# Fitting a minibinder to a SprT-like protein

A histidine stands out at this site, the first in a His-Glu-x-x-His motif typical of zinc metalloproteases. It belongs to our target, a SprT-like domain-containing protein from unclassified Caudoviricetes. All structures and binding outcomes here are computed, and none has been measured.

Target: MKNRNVISVVGGVKHERHIAEKCVAHMIDKLMPRMKTLDIEVEIKNIPGSAIGYCDMQDTNREFTLEIQKGLTLKELVTTVVHEMIHVKQYARKEMDVEGKTWKRCFVVEGTGYYDLPWEKEAYRLQDKYAQSVWDADIL

Starting binder, 69 residues: IMLTEKAREALSEVFKNPDNGMSVEEKADLLRKNGVTIEFLKRVVNRPEFRQLKDLLKEIIEQMEEEEQ

Backbone model:
């Protein structure tokens, strides 16, 4: 019987992997303290294009891949992992429709801008608070 | 998805009001100047969470492809 979350971090340099692992674990405790079946792989790498972080749900809403840009400052790394873990919460708690049609069971109005998409709006609104909670926990 | 502040603001400006008077060429230029790459747009255009933006994303991608030839 599985009753422990799995966090796997690959790529980047050693201190980046350590920081990412600690941040993911912290965010699970803060956002999803009763979930014990999460499987989260973090890939620290050069991401082509503009983004420095991605969250991709895999086969189920318990399995995720996070892509995190290599070479971020400590502050950027923590904030980016926090941001993507807010998306893990959104998927795992079924707050976000996987077809992008609804948010917390309300239809999303067509023509909504990028930062008016409610899932991104929430993540950007909350990321600084949760990043501060990482600093306050003194776990790095 | 996490973006730089410049890229995030440019995306918001372009997609906030589709009828903002900007041509597709002007939209592509604004995005490119602020670090939004064609690779990013291509990666997100078919993702379900971007379904509301898909048609405009496709137009901008086509514009950027034409400019890079």
């Amino acid at each position: 019987m599985k009753n422990r979350n799995v966090i796997s971090v690959v790529g980047g340099v050693k201190h980046e992997r350590h920081i990412a692992e600690k941040c993911v674990a912290h965010m699970i405790d803060k956002l999803m303290p009763r979930m014990k079946t999460l499987d989260i792989e973090v890939e620290i790498k050069n991401i082509p294009g503009s983004a420095i972080g991605y969250c991709d749900m895999q086969d189920t809403n318990r399995e995720f891949t996070l892509e995190i840009q290599k070479g971020l400052t400590l502050k950027e790394l923590v904030t980016t992992v926090v941001h993507e873990m807010i998306h893990v919460k959104q998927y795992a708690r079924k707050e976000m429709d996987v077809e992008g049609k609804t948010w917390k069971r309300c239809f999303v109005v067509e023509g909504t801008g990028y930062y008016d998409l409610p899932w991104e709006k929430e993540a950007y609104r909350l990321q600084d608070k949760y990043a501060q909670s990482v600093w306050d926990a003194d776990i790095l | 998805i996490m973006l730089t502040e410049k890229a995030r603001e440019a995306l918001s400006e372009v997609f906030k009001n589709p009828d903002n008077g900007m041509s597709v060429e002007e939209k592509a230029d604004l995005l490119r100047k602020n670090g939004v790459t064609i690779e990013f747009l291509k990666r997100v255009v078919n993702r379900p969470e971007f379904r509301q933006l898909k048609d405009l994303l496709k137009e901008i991608i086509e514009q950027m492809e034409e400019e890079e030839q």

The binder's N-terminus lies against that histidine, target His83. Each round makes replacements in the template, the best binder so far, and is judged against it.

## Round 1: R8I and F50L

Binder Arg8 rests against target Tyr115 and Tyr124, and binder Phe50 against target Tyr114 and Leu117. What do smaller, aliphatic side chains do here?

Result: The variant underperforms in silico. Ile8 keeps only Tyr124 and Leu50 only Leu117, so thinner coverage of the target's tyrosines may be the cost.

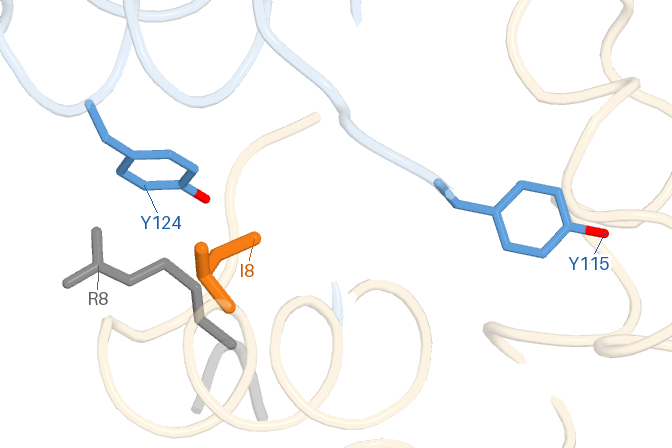
R8I beside target Tyr115 and Tyr124, with the old side chain gray, the new one orange and target residues blue. Throughout, dashed lines are the polar contacts of just the one model drawn; the text goes by what most predictions agree on, which may be fewer bonds.

## Round 2: F15Q and R43Q

Binder Phe15 grazes target Gly113 and Tyr114, while binder Arg43 lies on target Tyr54 and forms salt bridges with Asp56 and Glu67. How does glutamine suit both positions?

Result: A weaker binder is expected. Gln15 hydrogen-bonds to the Tyr114 backbone, but neutral Gln43 gives up the salt bridges, probably the greater effect.

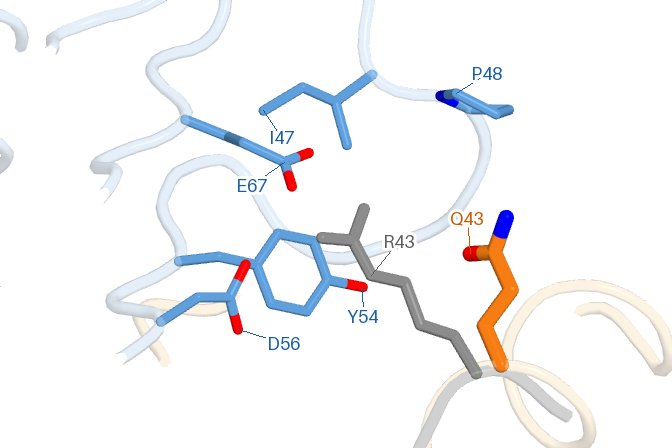
R43Q with target Tyr54, Asp56 and Glu67.

## Round 3: I1H and T37W

Binder Ile1 touches target Tyr54, and its backbone hydrogen-bonds to target His83, His87, Glu120 and Tyr124. Binder Thr37 meets target Gly49 and Ser50. What happens with rings at both positions?

Result: The calculation strongly disfavors the pair. No reliable complex emerges; crowding is possible, but neither replacement can be singled out.

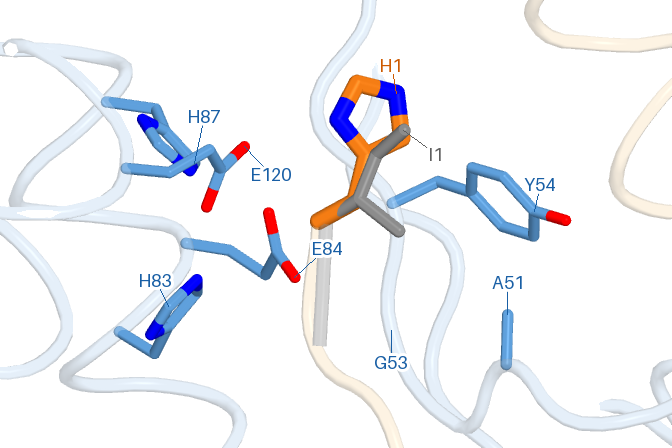
I1H among target Tyr54, His83, His87 and Glu120.

## Round 4: R8Y and E49K

Binder Arg8 spans target Tyr115 and Tyr124, and binder Glu49 sits against target Met96 and Trp119. How do an added ring and a reversed charge fare?

Result: By the model, binding is less likely. Lys49 forms a salt bridge with target Glu120, but Tyr8 loses Tyr115 and binder Arg43 parts from target Asp56. The losses may outweigh the new ion pair.

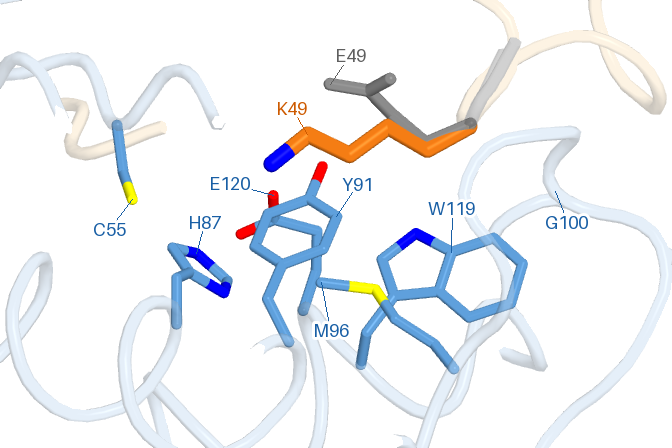
E49K near target Met96, Trp119 and Glu120.

## Round 5: R8H and F40L

Binder Arg8, in the first helix, contacts target Tyr115 and Tyr124. Binder Phe40, in the third, covers target Ser50 and Ala51. What if both shrink?

Result: This variant is expected to be a much stronger binder and becomes the template. Leu40 keeps the same partners, while His8 nestles between Tyr124 and target Tyr114, hydrogen-bonding to the latter. Binder Phe15 also settles onto Tyr114. A compact polar ring plausibly suits these tyrosines, though the replacements share the credit.

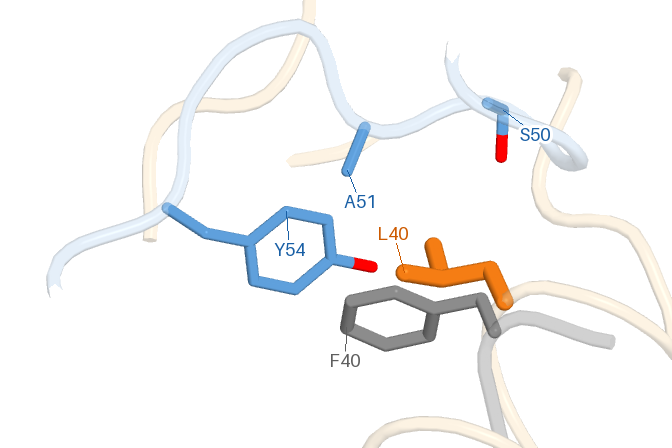
F40L beside target Ser50 and Ala51.

## Round 6: H8Y, R43K and P48K

Binder His8 hydrogen-bonds to target Tyr114, binder Arg43 meets target Tyr54 and Glu67, and binder Pro48 touches target Glu99. What comes of a larger ring and two lysines?

Result: The design underperforms badly in silico. Lys43 keeps its partners and Lys48 adds a salt bridge to Glu99, but Tyr8 lacks the hydrogen bond. That loss may matter, as may removing proline's rigidity from a loop.

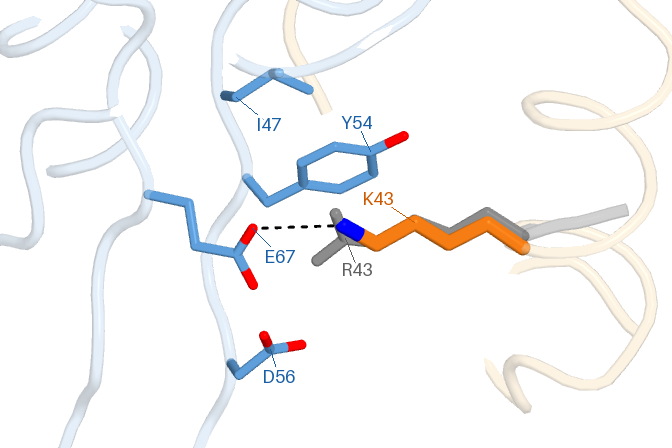
R43K with target Tyr54, Asp56 and Glu67.

## Round 7: L3F, R43H and R51E

Binder Leu3 touches target Ala51, and binder Arg43 pairs with target Glu67. Binder Arg51 bonds to the target's Glu99 backbone, close to positively charged Lys101. How does the site take more bulk and less positive charge?

Result: Binding becomes far less likely, by the model. With no dependable placement of the binder, contacts cannot explain why.

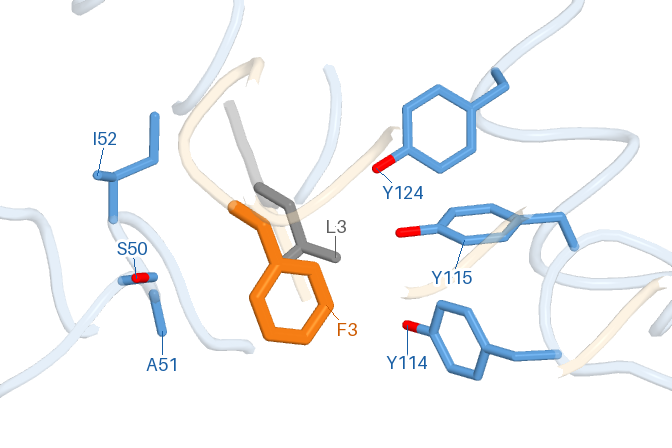
L3F near target Ala51, Tyr114 and Tyr124.

## Round 8: L40F and Q52E

Binder Leu40 covers target Ser50 and Ala51. Binder Gln52 touches target Glu110 and Thr112 and bonds to the Gly111 backbone. What follows from restoring phenylalanine and adding an acid?

Result: A much weaker binder is predicted. Phe40 keeps only Ala51, Glu52 sits near the like-charged Glu110, and binder His8 loses target Tyr114. Repulsion and a shifted fit could both contribute.

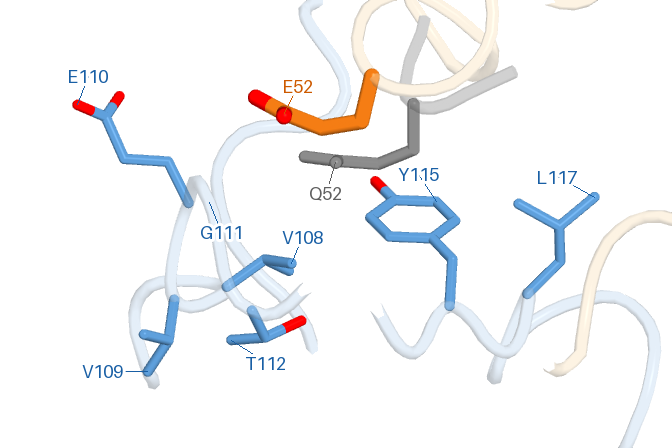
Q52E beside target Glu110, Gly111 and Thr112.

## Round 9: M2I and L3E

Binder Met2 pairs its backbone with target Ile52 and Gly53 and reaches Thr80, His83, Tyr124 and Gln127. Binder Leu3 touches target Ala51. What do a branched residue and a charged one do here?

Result: The pair is heavily disfavored by the calculation, and no trustworthy complex forms. Isoleucine may lack methionine's reach, or glutamate may be poorly suited to leucine's nonpolar contact.

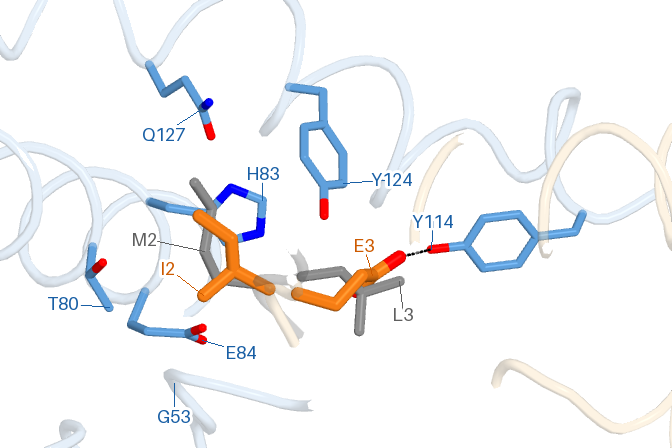
M2I and L3E with target Thr80, His83 and Tyr124.

## Round 10: I1V and H8R

Binder Ile1 touches target Ala51 and Tyr54, and binder His8 engages target Tyr114 and Tyr124. How does a trimmed N-terminal side chain combine with the original arginine?

Result: The combination falls far behind in silico. Val1 loses Ala51 but keeps its backbone bonds. Arg8 turns to target Tyr115, and binder Leu11 and Phe15 also leave Tyr114, which looks like the main damage.

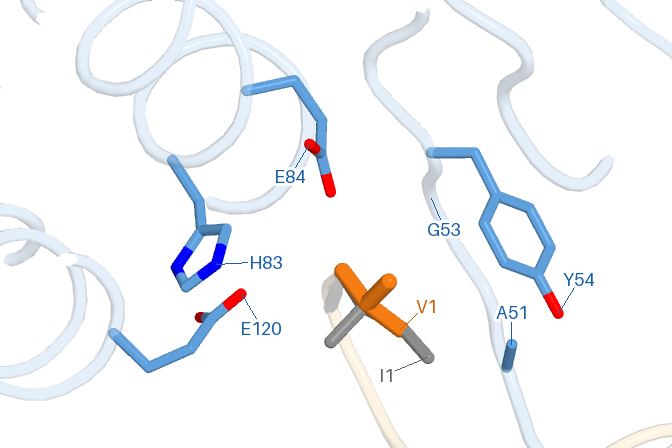
I1V near target Ala51, Tyr54 and His83.

## Round 11: I1V and N17S

Binder Ile1 again starts against target Ala51 and Tyr54, while binder Asn17, in a loop, has no lasting target partner. What does valine do alongside a serine?

Result: The calculation favors this design, which becomes the template. Ser17 hydrogen-bonds to the target's Gly111 backbone, and binder Phe15 pairs backbones with target Tyr114, probably steadying the loop. Val1 makes the same contacts as in round 10, suggesting that H8R was the trouble there.

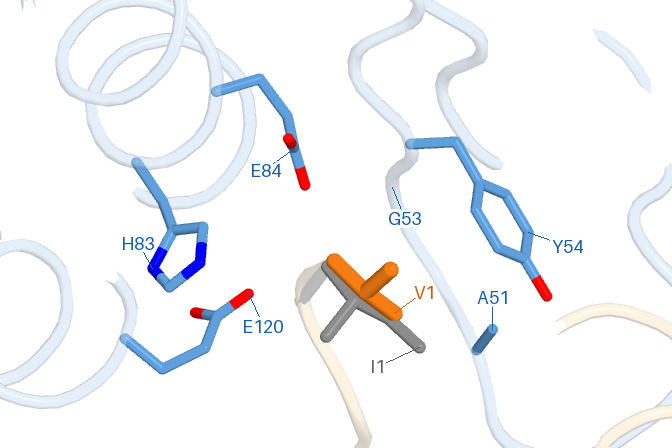
I1V with target Tyr54, His83 and Glu120.

## Round 12: L3E and H8R

Binder Leu3 touches target Ala51 and bonds through its backbone to Tyr124. Binder His8 holds target Tyr114. What happens when both become charged?

Result: The variant is much less likely to bind, by the model, and finds no reliable position. Both replacements have appeared in other heavily disfavored designs, so either could be responsible.

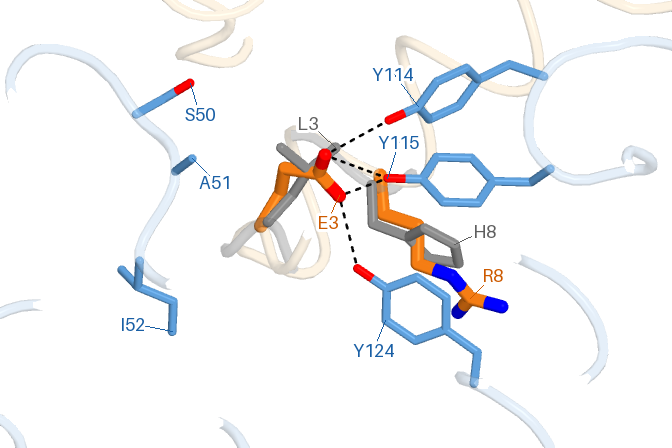
L3E and H8R near target Ala51, Tyr114 and Tyr124.

## Round 13: G35A and L53S

Binder Gly35 makes a backbone hydrogen bond to target Ser50. Binder Leu53, in the fourth helix, lies over target Gly113, Tyr114 and Leu117. How do alanine and serine compare?

Result: Expected binding is much weaker. Ala35 keeps its bond, and Ser53 bonds to the backbones of target Thr112 and Tyr114, while binder Phe15 and Ser17 lose their hydrogen bonds. Serine probably cannot replace leucine's hydrophobic cover.

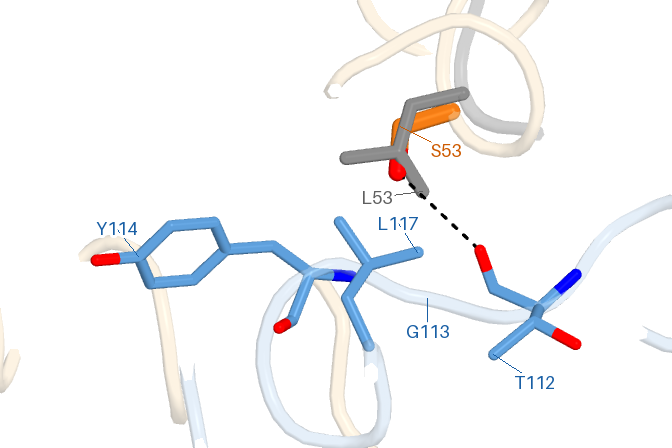
L53S with target Thr112, Tyr114 and Leu117.

## Round 14: P48A and E49S

Binder Pro48 rests on target Val98 and Glu99, and binder Glu49 on target Trp119. What if this loop carries smaller residues?

Result: The design underperforms by a wide margin in silico. No convincing complex is predicted, perhaps because the loop loses both stiffness and contact surface.

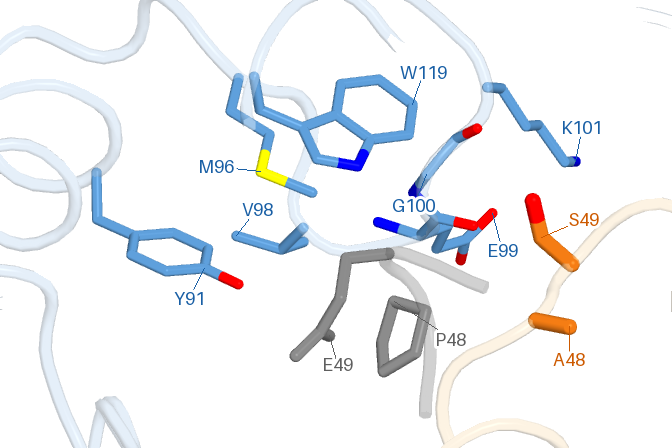
P48A and E49S, laid onto the template's pose, near target Val98, Glu99 and Trp119.

## Round 15: S12G, R47M and L56G

Binder Ser12 touches target Tyr115. Binder Arg47 bonds to the target's Cys55 backbone and pairs with Asp56, while binder Leu56 has no regular partner. What do two glycines and a methionine bring?

Result: This design is expected to be a stronger binder and takes over as the template. Met47 lies on target Tyr54, Gly12 only brushes the target, and Gly56 stays clear. Binder His8 gains Tyr115, and binder Glu49 hydrogen-bonds to target His87. Methionine against an aromatic ring may repay the lost salt bridge, though no replacement is tested alone.

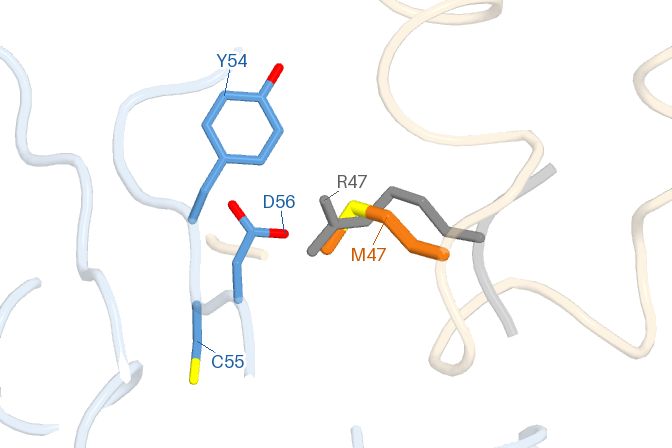
R47M beside target Tyr54, Cys55 and Asp56.

## Round 16: L3I and R43Y

Binder Leu3 meets target Ala51 and Tyr124, and binder Arg43 pairs with target Asp56 and Glu67. How do an isomer and a neutral ring perform?

Result: The calculation disfavors them. Ile3 adds target Ser50 but loses the backbone bond to Tyr124. Tyr43 stays on target Tyr54 and hydrogen-bonds to Glu67, probably a poor exchange for salt bridges.

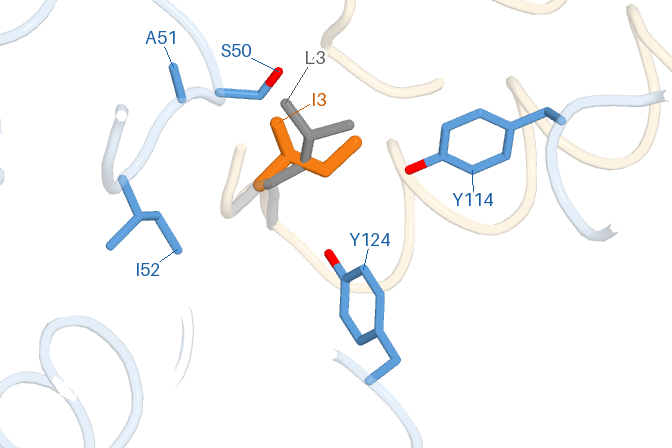
L3I near target Ser50, Ala51 and Tyr124.

## Round 17: E9D, G12M and L53D

Binder Glu9 and Gly12 skim target Tyr115, while binder Leu53 covers target Tyr114 and Leu117. What is the effect of two aspartates and a methionine?

Result: By the model, binding is far less likely. Met12 reaches Tyr115, Asp9 has no stable partner, and Asp53 loses Leu117. As in round 13, binder Phe15 and Ser17 lose their hydrogen bonds, suggesting that Leu53 supports their loop.

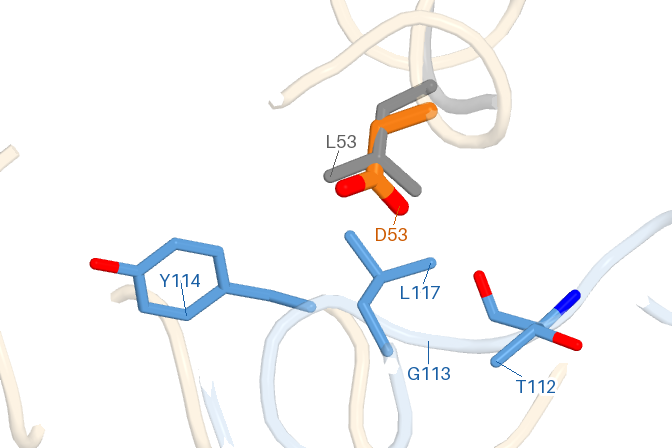
L53D beside target Tyr114 and Leu117.

## Round 18: M2F, H8L and S17G

Binder Met2 reaches target Thr80, His83 and Gln127. Binder His8 hydrogen-bonds to target Tyr114, and binder Ser17 to the target's Gly111 backbone. What do nonpolar replacements offer?

Result: The variant underperforms in silico. Phe2 gains target Thr79 and Tyr124 but loses Gln127. Leu8 still touches the tyrosines, yet the bonds to Tyr114 and Gly111 disappear, which may explain the decline.

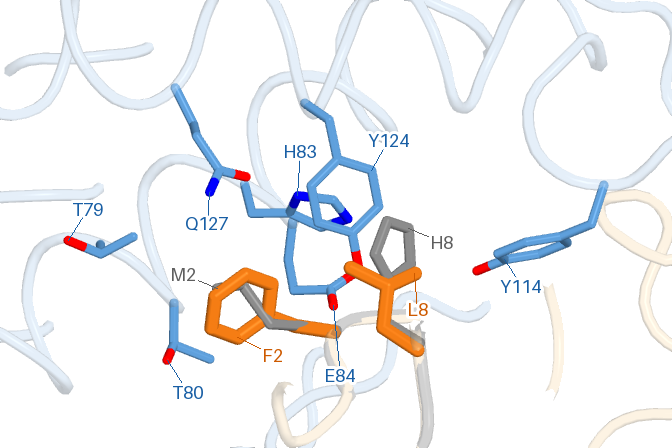
M2F and H8L with target Thr80, His83, Tyr114 and Tyr124.

## The overall best design

The round 15 template carries I1V, R8H, S12G, N17S, F40L, R47M and L56G. It far outperforms the starting binder in silico, with a confidently predicted interface.

Its sequence: VMLTEKAHEALGEVFKSPDNGMSVEEKADLLRKNGVTIELLKRVVNMPEFRQLKDGLKEIIEQMEEEEQ

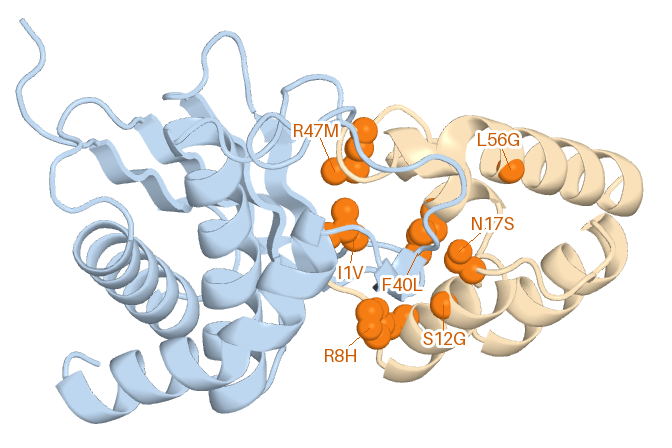
The whole complex, with the target pale blue, the binder pale orange and side chains that differ from the start as orange spheres.

## What this target wants

The predictions favor a binder whose N-terminal backbone bonds to target His83, Glu84, His87 and Glu120, with Val1 or Ile1 followed by Met2 and Leu3. Around target Tyr114, they favor a compact hydrogen-bonding ring at binder position 8, hydrophobic cover from Leu11, Phe15, Phe50 and Leu53, and a small hydrogen-bond donor at 17.

Across the site, the favored binder sets Leu40 against target Ser50 and Ala51, Met47 on target Tyr54, and Arg43 between target Asp56 and Glu67. It keeps Pro48 and Glu49 by target Val98 and Trp119.

Disfavored designs carry bulk or charge at binder position 3, a neutral residue at 43, an acid at 52, a small polar residue at 53, or smaller residues at 48 and 49. Since replacements always come in groups, each of these preferences is an inference.